The starting design is an 82-residue minibinder that lays its second helix, and the loop after it, across a largely helical Escherichia protein of the lysozyme inhibitor LprI family.

Target sequence: MQLRAQEQAKYEAEKQIERQAQLQPQKADNLDQSRMAFANADSDLSTVWSKLTPAKKKDLLPSQRQWIKTKDAMCGKVSMQGTDAEVKKMVDCQTQMTLSRIAFLRNQ

Starting binder sequence: MPETPKQRRDRYALELVEESAAEIESKAGPVTPEQLRRLLIAAIFLVAIDQEQNRPDWDDPPPPSEAAHRDFRAFIRRLLGQ

Predicted complex (target, then binder):
Amino acid sequence: MQLRAQEQAKYEAEKQIERQAQLQPQKADNLDQSRMAFANADSDLSTVWSKLTPAKKKDLLPSQRQWIKTKDAMCGKVSMQGTDAEVKKMVDCQTQMTLSRIAFLRNQ
Amino acid sequence: MPETPKQRRDRYALELVEESAAEIESKAGPVTPEQLRRLLIAAIFLVAIDQEQNRPDWDDPPPPSEAAHRDFRAFIRRLLGQ
């Protein structure tokens, strides 16, 4: 009886430590992954734009400027301010709009 | 002469780099591999924020602020690679 209770207590303690470790690293990794995805998407957007001809850039520039305003209005401006959940939500929105814009520009 | 808008922005960027380096150097205990990874990703994200927010005209060739951003990114990479 006492030996089994000690084994149960050790098992419960090990489970709590494991749960804590999984929650913290996984949550931090999710935000970190979102931040890296945005950095990559924004870099790709710059690359796609730089490959457009001067005539295409001239034609598209007003819509690109409006798209930036729309993106910031929908997602919030990119920043580090806020809780991890708030920042991740904003960053994921920014990334998705940027990936959609890249696809649009590649077809121009 | 008064500081131009570009000079003020470049000074602000340098101050952010110096503050980040000082904070890392002031860490009292050893930096864990997880803490280091998170700090490096945050630095990359800070550079990405600056790039995203300082592309006012999308020119070819790049405007002078683009060159300053490249220099800022290179400095950050060197600082964090130490």
């Amino acid at each position: 009886m006492q030996l089994r209770a000690q084994e149960q207590a050790k098992y419960e303690a090990e489970k709590q430590i494991e749960r804590q470790a999984q929650l913290q690293p996984q949550k931090a990794d999710n935000l970190d992954q979102s931040r890296m995805a945005f950095a990559n998407a924004d870099s790709d957007l710059s690359t796609v734009w730089s490959k457009l001809t001067p005539a295409k850039k001239k034609d598209l520039l007003p819509s690109q400027r409006q798209w930036i305003k729309t993106k910031d209005a929908m997602c919030g401006k990119v920043s580090m301010q806020g809780t991890d959940a708030e920042v991740k939500k904003m960053v994921d929105c920014q990334t998705q709009m940027t990936l959609s814009r890249i696809a649009f520009l590649r077809n121009q | 002469m008064p500081e131009t808008p570009k000079q003020r922005r470049d000074r602000y960027a340098l101050e952010l780099v110096e503050e980040s380096a000082a904070e890392i150097e002031s860490k009292a205990g050893p930096v864990t591999p997880e803490q280091l990874r998170r700090l490096l990703i945050a630095a990359i994200f800070l550079v990405a924020i600056d790039q995203e927010q300082n592309r006012p005209d999308w020119d070819d060739p790049p405007p002078p602020s683009e060159a300053a951003h490249r220099d800022f990114r290179a400095f950050i990479r060197r600082l964090l690679g130490q």

The binder's Ile41, Ile44, Phe45, Leu46, Ala48 and Ile49 form a nonpolar strip against a target surface that includes Met36, Phe38, Val78 and Met80. Further along, binder Glu52 and Arg55 form salt bridges with target Lys71 and Asp42, respectively. All structures and outcomes here come from computation, not experiment. Each round makes substitutions in the baseline, the best binder so far, and is compared with it.

Round 1. What happens with leucine in place of Ala42, a second-helix residue that only grazes target Met80?

Prediction: Computed binding goes up sharply, and this design becomes the baseline. Leu42 lies against target Arg35 and Met80, probably filling space that alanine leaves empty. The binder also shifts, bringing its Pro5 to target Ser46 and letting its Arg9 hydrogen-bond to target Asn40 and the Ala39 backbone.

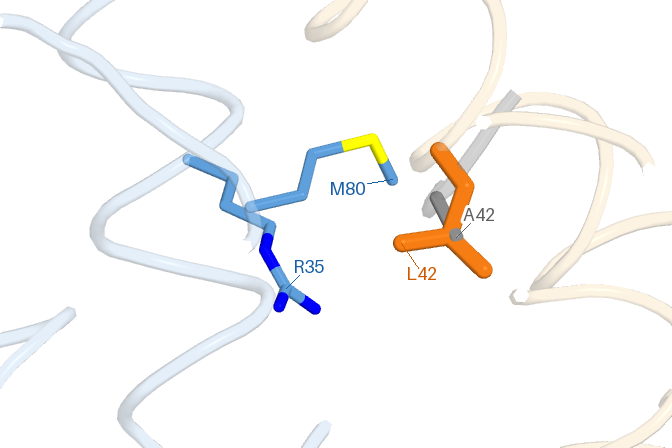
Leucine (orange) in place of Ala42 (gray), with target Arg35 and Met80 (blue). Only one of the repeated predictions is pictured each time, with dashes for its possible hydrogen bonds; the text goes by what most predictions agree on, which may be fewer bonds.

Round 2. Neighboring Ile41 rests on target Asp32 and Met36. What does leucine do in its place?

Prediction: Computed binding holds level, so the baseline stays. Leucine keeps those partners and also touches target Arg35. Either branching pattern seems to fit.

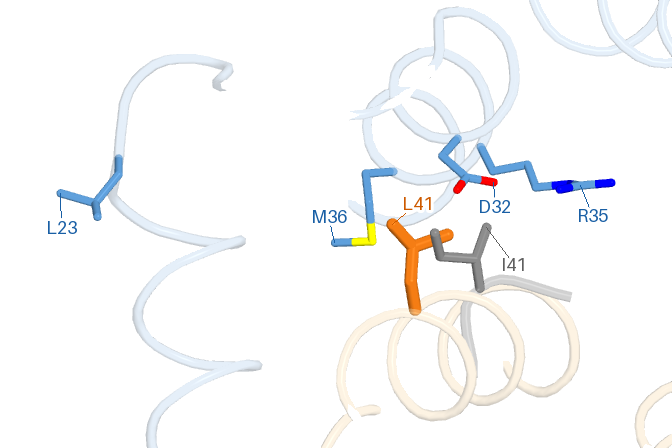
Leucine in place of Ile41, with target Asp32, Arg35 and Met36.

Round 3. How does valine fare in place of Ile49, which meets target loop residues Val78 and Ser79 from the second helix?

Prediction: There is no real change in computed binding, and the baseline stands. The shorter valine retains only Val78, suggesting that the Ser79 contact adds little.

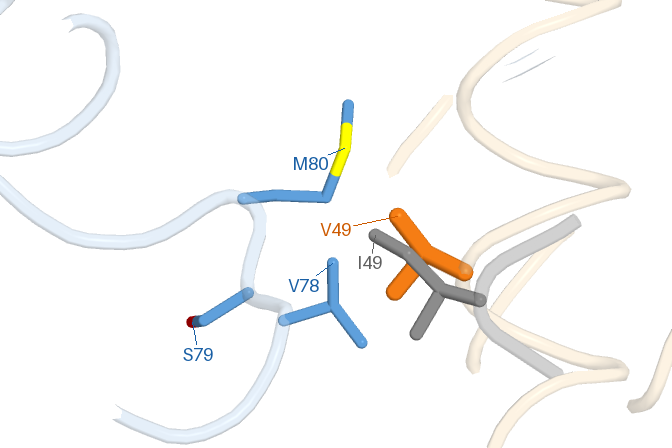
Valine in place of Ile49, with target Val78, Ser79 and Met80.

Round 4. Neither second-helix Glu34 nor loop residue Trp58 has a steady target contact in the shifted baseline. What follows from arginine in place of each?

Prediction: Computed binding goes up, and both substitutions carry forward. Arg34 finds no lasting partner, while Arg58 lies against target Ile68 and forms a salt bridge with Asp72, despite the nearby positive Lys71 and Lys77. The binder moves again, setting its Asp57 against target Trp49. The new bridge plausibly helps, but neither substitution is tested alone.

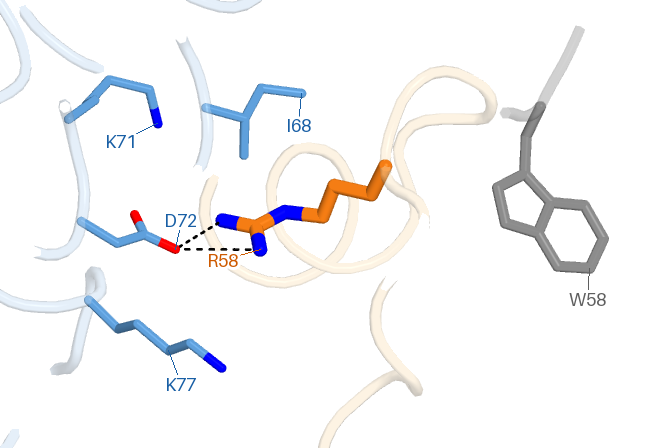
Arginine in place of Trp58, with the old binder overlaid on the new pose, near target Ile68, Lys71, Asp72 and Lys77.

Round 5. What about glutamine in place of first-helix Ala22 and histidine in place of Arg34, where neither old residue steadily touches the target?

Prediction: Computed binding is about the same, and the baseline is kept. Neither newcomer settles against the target, so arginine appears dispensable at position 34.

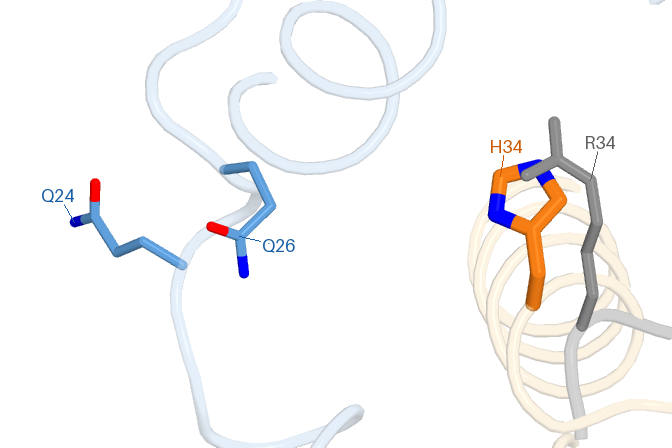
Histidine in place of Arg34, with target Gln24 and Gln26.

Round 6. Second-helix Asp50 has no steady partner, while loop residue Asp57 touches target Trp49, Gln64 and Ile68 and hydrogen-bonds to Gln64. What comes of glutamate in place of Asp50 and threonine in place of Asp57?

Prediction: The pair leaves computed binding steady and is not adopted. Neither new residue holds a contact, which suggests that the interface can spare those of Asp57.

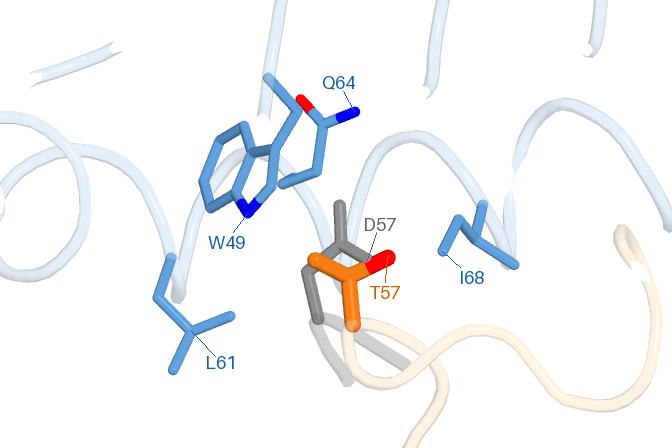
Threonine in place of Asp57, with target Trp49, Gln64 and Ile68.

Round 7. Ala74, in the third helix, has no regular contact with the target. What does arginine do in its place?

Prediction: Computed binding hardly moves, and the baseline remains. Arg74 merely brushes target Gln81, probably too lightly to matter.

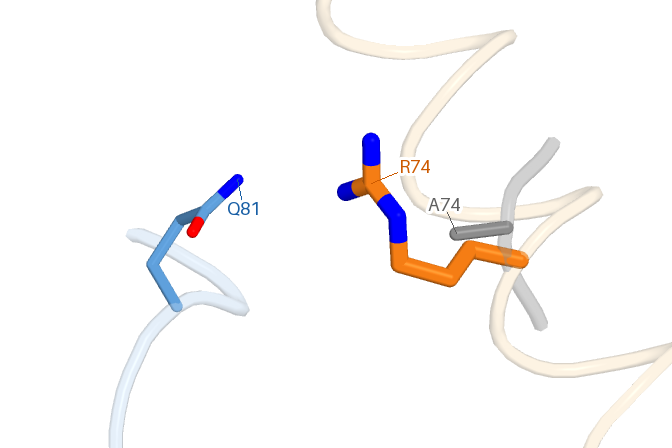
Arginine in place of Ala74, with target Gln81.

Round 8. Second-helix Glu52 touches target Phe38, Asp42 and Val78 and bridges to Lys71, close to the like-charged Asp72. Asp57 still meets target Trp49, Gln64 and Ile68. What results from glutamine in place of Glu52 and threonine in place of Asp57?

Prediction: Computed binding goes down, so both are dropped. Gln52 keeps only a hydrogen bond to Lys71, Thr57 skims Trp49, and binder Gln53 loses its hydrogen bond to the target Val78 backbone. Since Thr57 was tolerated in round 6, the lost charge at position 52 is the likelier cause.

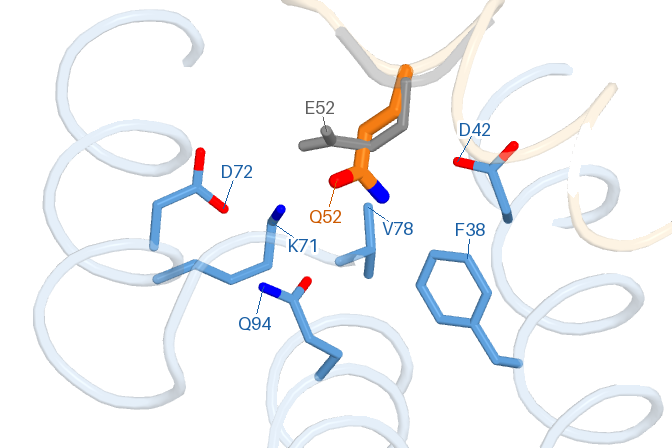
Glutamine in place of Glu52, with target Phe38, Asp42, Lys71 and Val78.

Round 9. How does valine do in place of Ile44, which leans on target Met36 from the second helix?

Prediction: Down goes computed binding, and isoleucine stays. Valine still touches Met36, so the contacts do not clearly explain the drop. It may cover the methionine less fully.

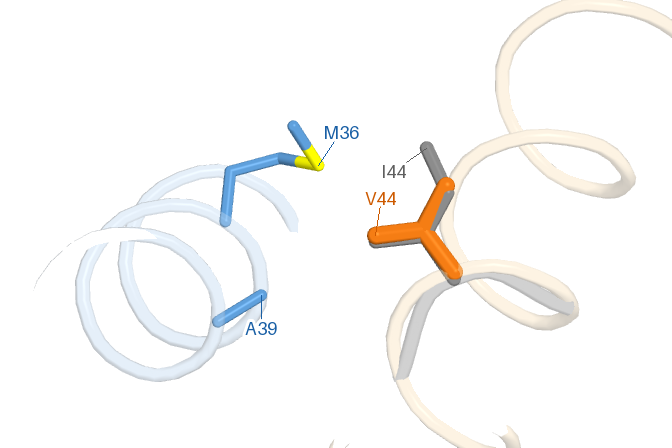
Valine in place of Ile44, with target Met36 and Ala39.

Round 10. Ile41 now touches target Asp32, Arg35 and Met36, and Leu42 touches Arg35. What happens with tryptophan in place of both?

Prediction: Computed binding goes down, leaving the baseline as it is. Trp41 trades Arg35 for target Gln20 and Ala28, and Trp42 retains Arg35, but binder Phe45 and Leu46 both lose target Met80. One or both large rings may prevent the helix from seating closely.

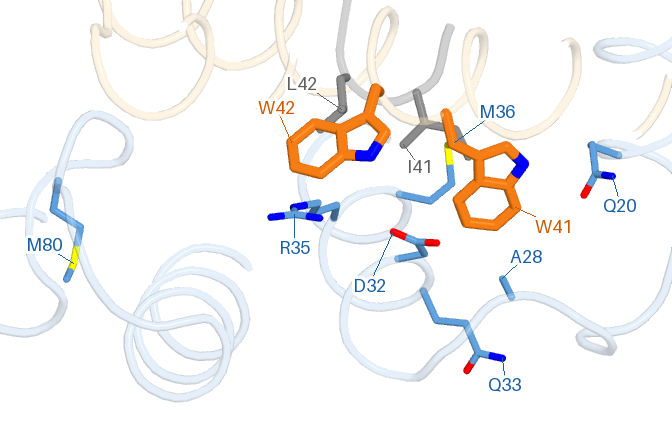
Tryptophan in place of Ile41 and Leu42, with target Asp32, Arg35, Met36 and Met80.

Round 11. What does isoleucine do in place of Glu52, which bridges to target Lys71 and lies against Phe38, Asp42 and Val78?

Prediction: On its own, this substitution sends computed binding down and is discarded. Ile52 retains Phe38 and Asp42, but the salt bridge disappears, the binder shifts, and its Gln53 again lets go of target Val78. Both uncharged replacements point to the value of an acid facing Lys71.

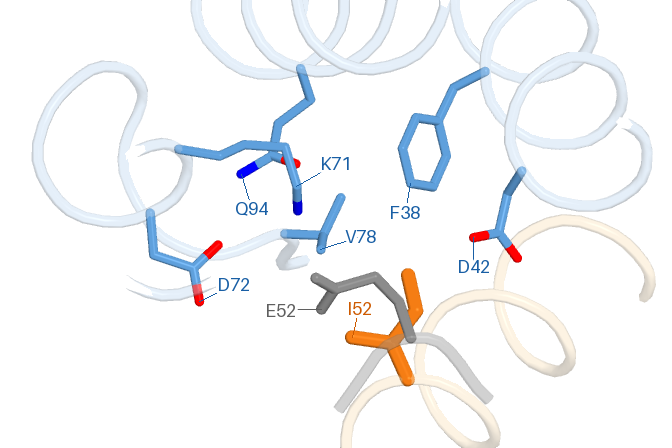
Isoleucine in place of Glu52, with target Phe38, Asp42, Lys71 and Val78.

Round 12. First-helix Lys6 grazes target Asn40 and Ser43, and Asp57 meets target Trp49, Gln64 and Ile68. What about glutamate in place of Lys6 and threonine in place of Asp57?

Prediction: Computed binding stays much as it was, and so does the baseline. Glu6 sits near the like-charged target Asp44. Thr57 this time touches target Trp49, Leu61 and Gln64, with a backbone hydrogen bond to Arg65. Its varying contacts suggest an adaptable loop position.

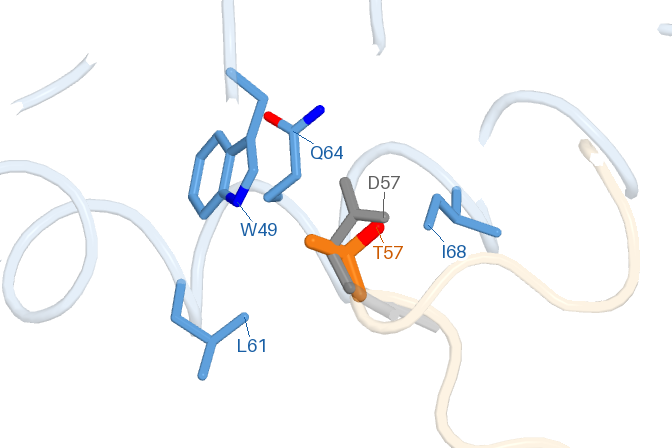
Threonine in place of Asp57, with target Trp49, Leu61 and Gln64.

Round 13. Second-helix Arg37, initially salt-bridged to target Asp29 and Asp32, now only brushes Asp29. How does valine fare in its place?

Prediction: The baseline is retained, with computed binding essentially unchanged. Val37 touches target Gln16 instead. With the bridges already gone, there is probably little to lose.

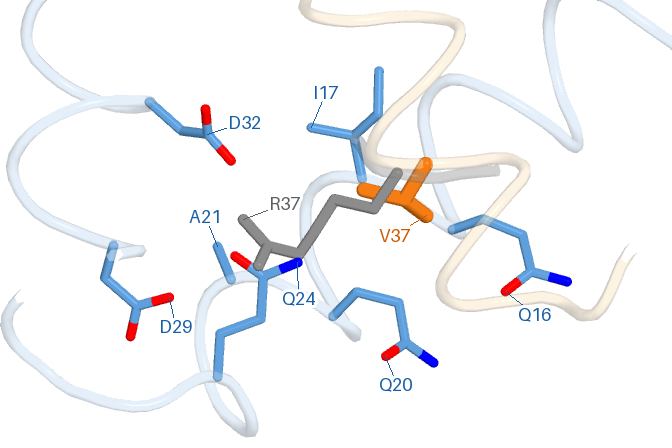
Valine in place of Arg37, with target Gln16, Asp29 and Asp32.

Round 14. Lys6 lightly touches target Asn40 and Ser43, as second-helix Gln51 does Asp42 and Ser43. What follows from glutamine in place of Lys6 and tyrosine in place of Gln51?

Prediction: Computed binding goes down steeply, and neither is kept. Gln6 has no steady partner and Tyr51 only grazes Asp42, while binder Pro5 loses target Ser46 and binder Arg9 no longer rests against Ala39. Position 6 tolerated glutamate, so crowding by tyrosine is a reasonable but unproven explanation.

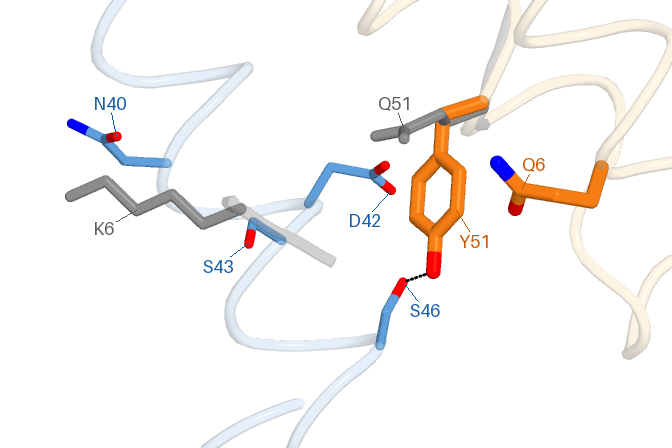
Tyrosine in place of Gln51 and glutamine in place of Lys6, with target Asn40, Asp42, Ser43 and Ser46.

Round 15. First-helix Glu18 sits near the like-charged target Glu14, and second-helix Leu46 rests on target Met80. What comes of aspartate in place of Glu18 and phenylalanine in place of Leu46?

Prediction: No clear difference in computed binding emerges, so the baseline holds. Asp18 stays clear of the target, and Phe46 keeps Met80, which seems to accept either nonpolar partner.

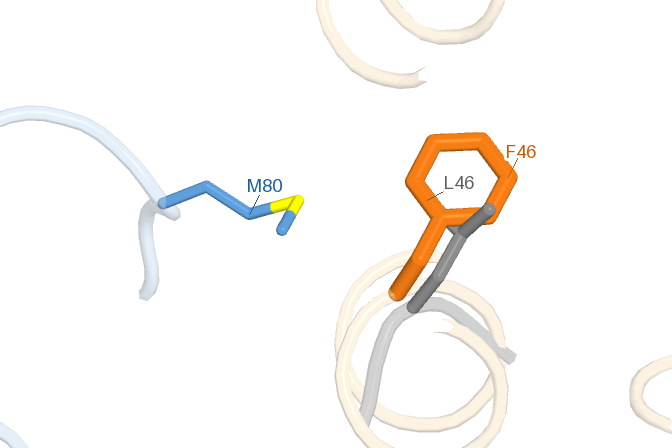
Phenylalanine in place of Leu46, with target Met80.

Round 16. Second-helix Phe45 nestles among target Arg35, Phe38, Met80 and Val91, while Arg58 touches target Ile68 and bridges to Asp72. What happens with valine in place of Phe45 and tyrosine in place of Arg58?

Prediction: The pair takes computed binding down and is set aside. The binder shifts, Val45 reaches only Arg35 and Phe38, and Tyr58 lies against target Leu45, Trp49 and Gln64. Reduced nonpolar contact, the missing salt bridge, or both could be responsible.

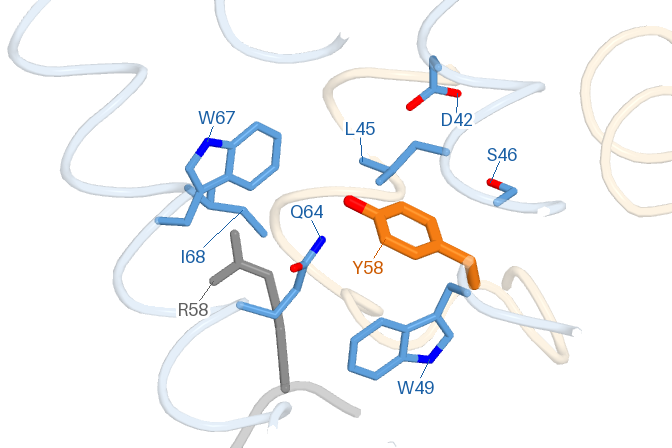
Tyrosine in place of Arg58, with the old binder overlaid on the new pose, near target Leu45, Trp49, Gln64 and Ile68.

Round 17. First-helix Leu14 skims target Glu14. Loop residue Arg55 bridges to target Asp42, hydrogen-bonds to Ser46 and touches Leu45. What results from tyrosine in place of Leu14 and methionine in place of Arg55?

Prediction: Computed binding goes far down, and the baseline stays. Tyr14 has no steady contact, and Met55 only brushes target Leu45, Gln64 and Ile68. The binder shifts, its Pro5 and Arg9 losing target Ser46 and Ala39. Losing the polar bonds of Arg55 is the likely cause, although Tyr14 may contribute.

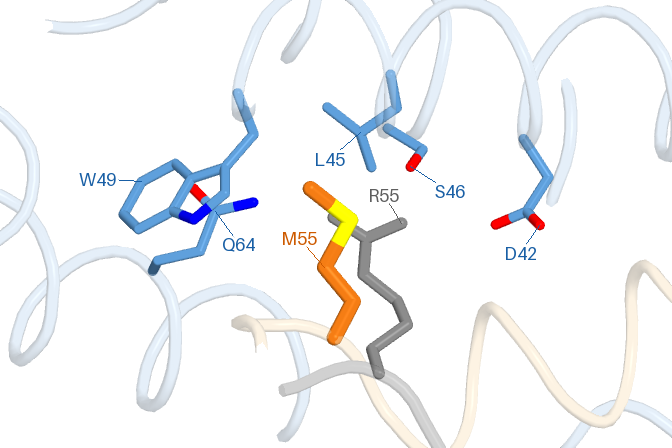
Methionine in place of Arg55, with target Asp42, Leu45, Ser46 and Gln64.

The best design overall is the round 4 baseline, with leucine in place of Ala42 and arginine in place of Glu34 and Trp58. Its computed binding is far above that of the start, and its interface is predicted with confidence.

Final binder sequence: MPETPKQRRDRYALELVEESAAEIESKAGPVTPRQLRRLLILAIFLVAIDQEQNRPDRDDPPPPSEAAHRDFRAFIRRLLGQ

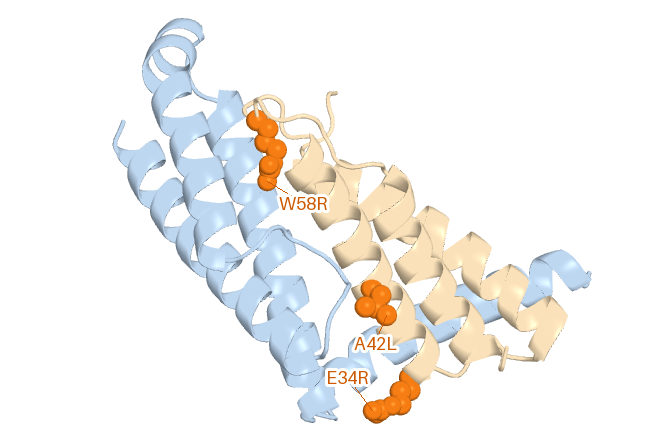
The whole final complex, with the target pale blue, the binder pale orange and the substituted side chains as orange spheres.

Against this target, the predictions favor a snug nonpolar face on the binder's second helix. That means leucine at 42 against target Arg35, isoleucine at 44 against Met36 and, less certainly, phenylalanine at 45 among Phe38, Met80 and Val91. There is latitude for isoleucine or leucine at 41, leucine or phenylalanine at 46, and isoleucine or valine at 49.

They also favor matched charges, most clearly binder Glu52 facing target Lys71. Binder Arg55 facing Asp42 and Arg58 facing Asp72 look valuable too, though each was changed only alongside another position. Binder positions 34, 37, 57 and 74 appear forgiving. The changes to avoid are shortening Ile44, removing the charge at 52 and putting tryptophan at both 41 and 42, and probably also placing tyrosine at 51 or giving up Arg55.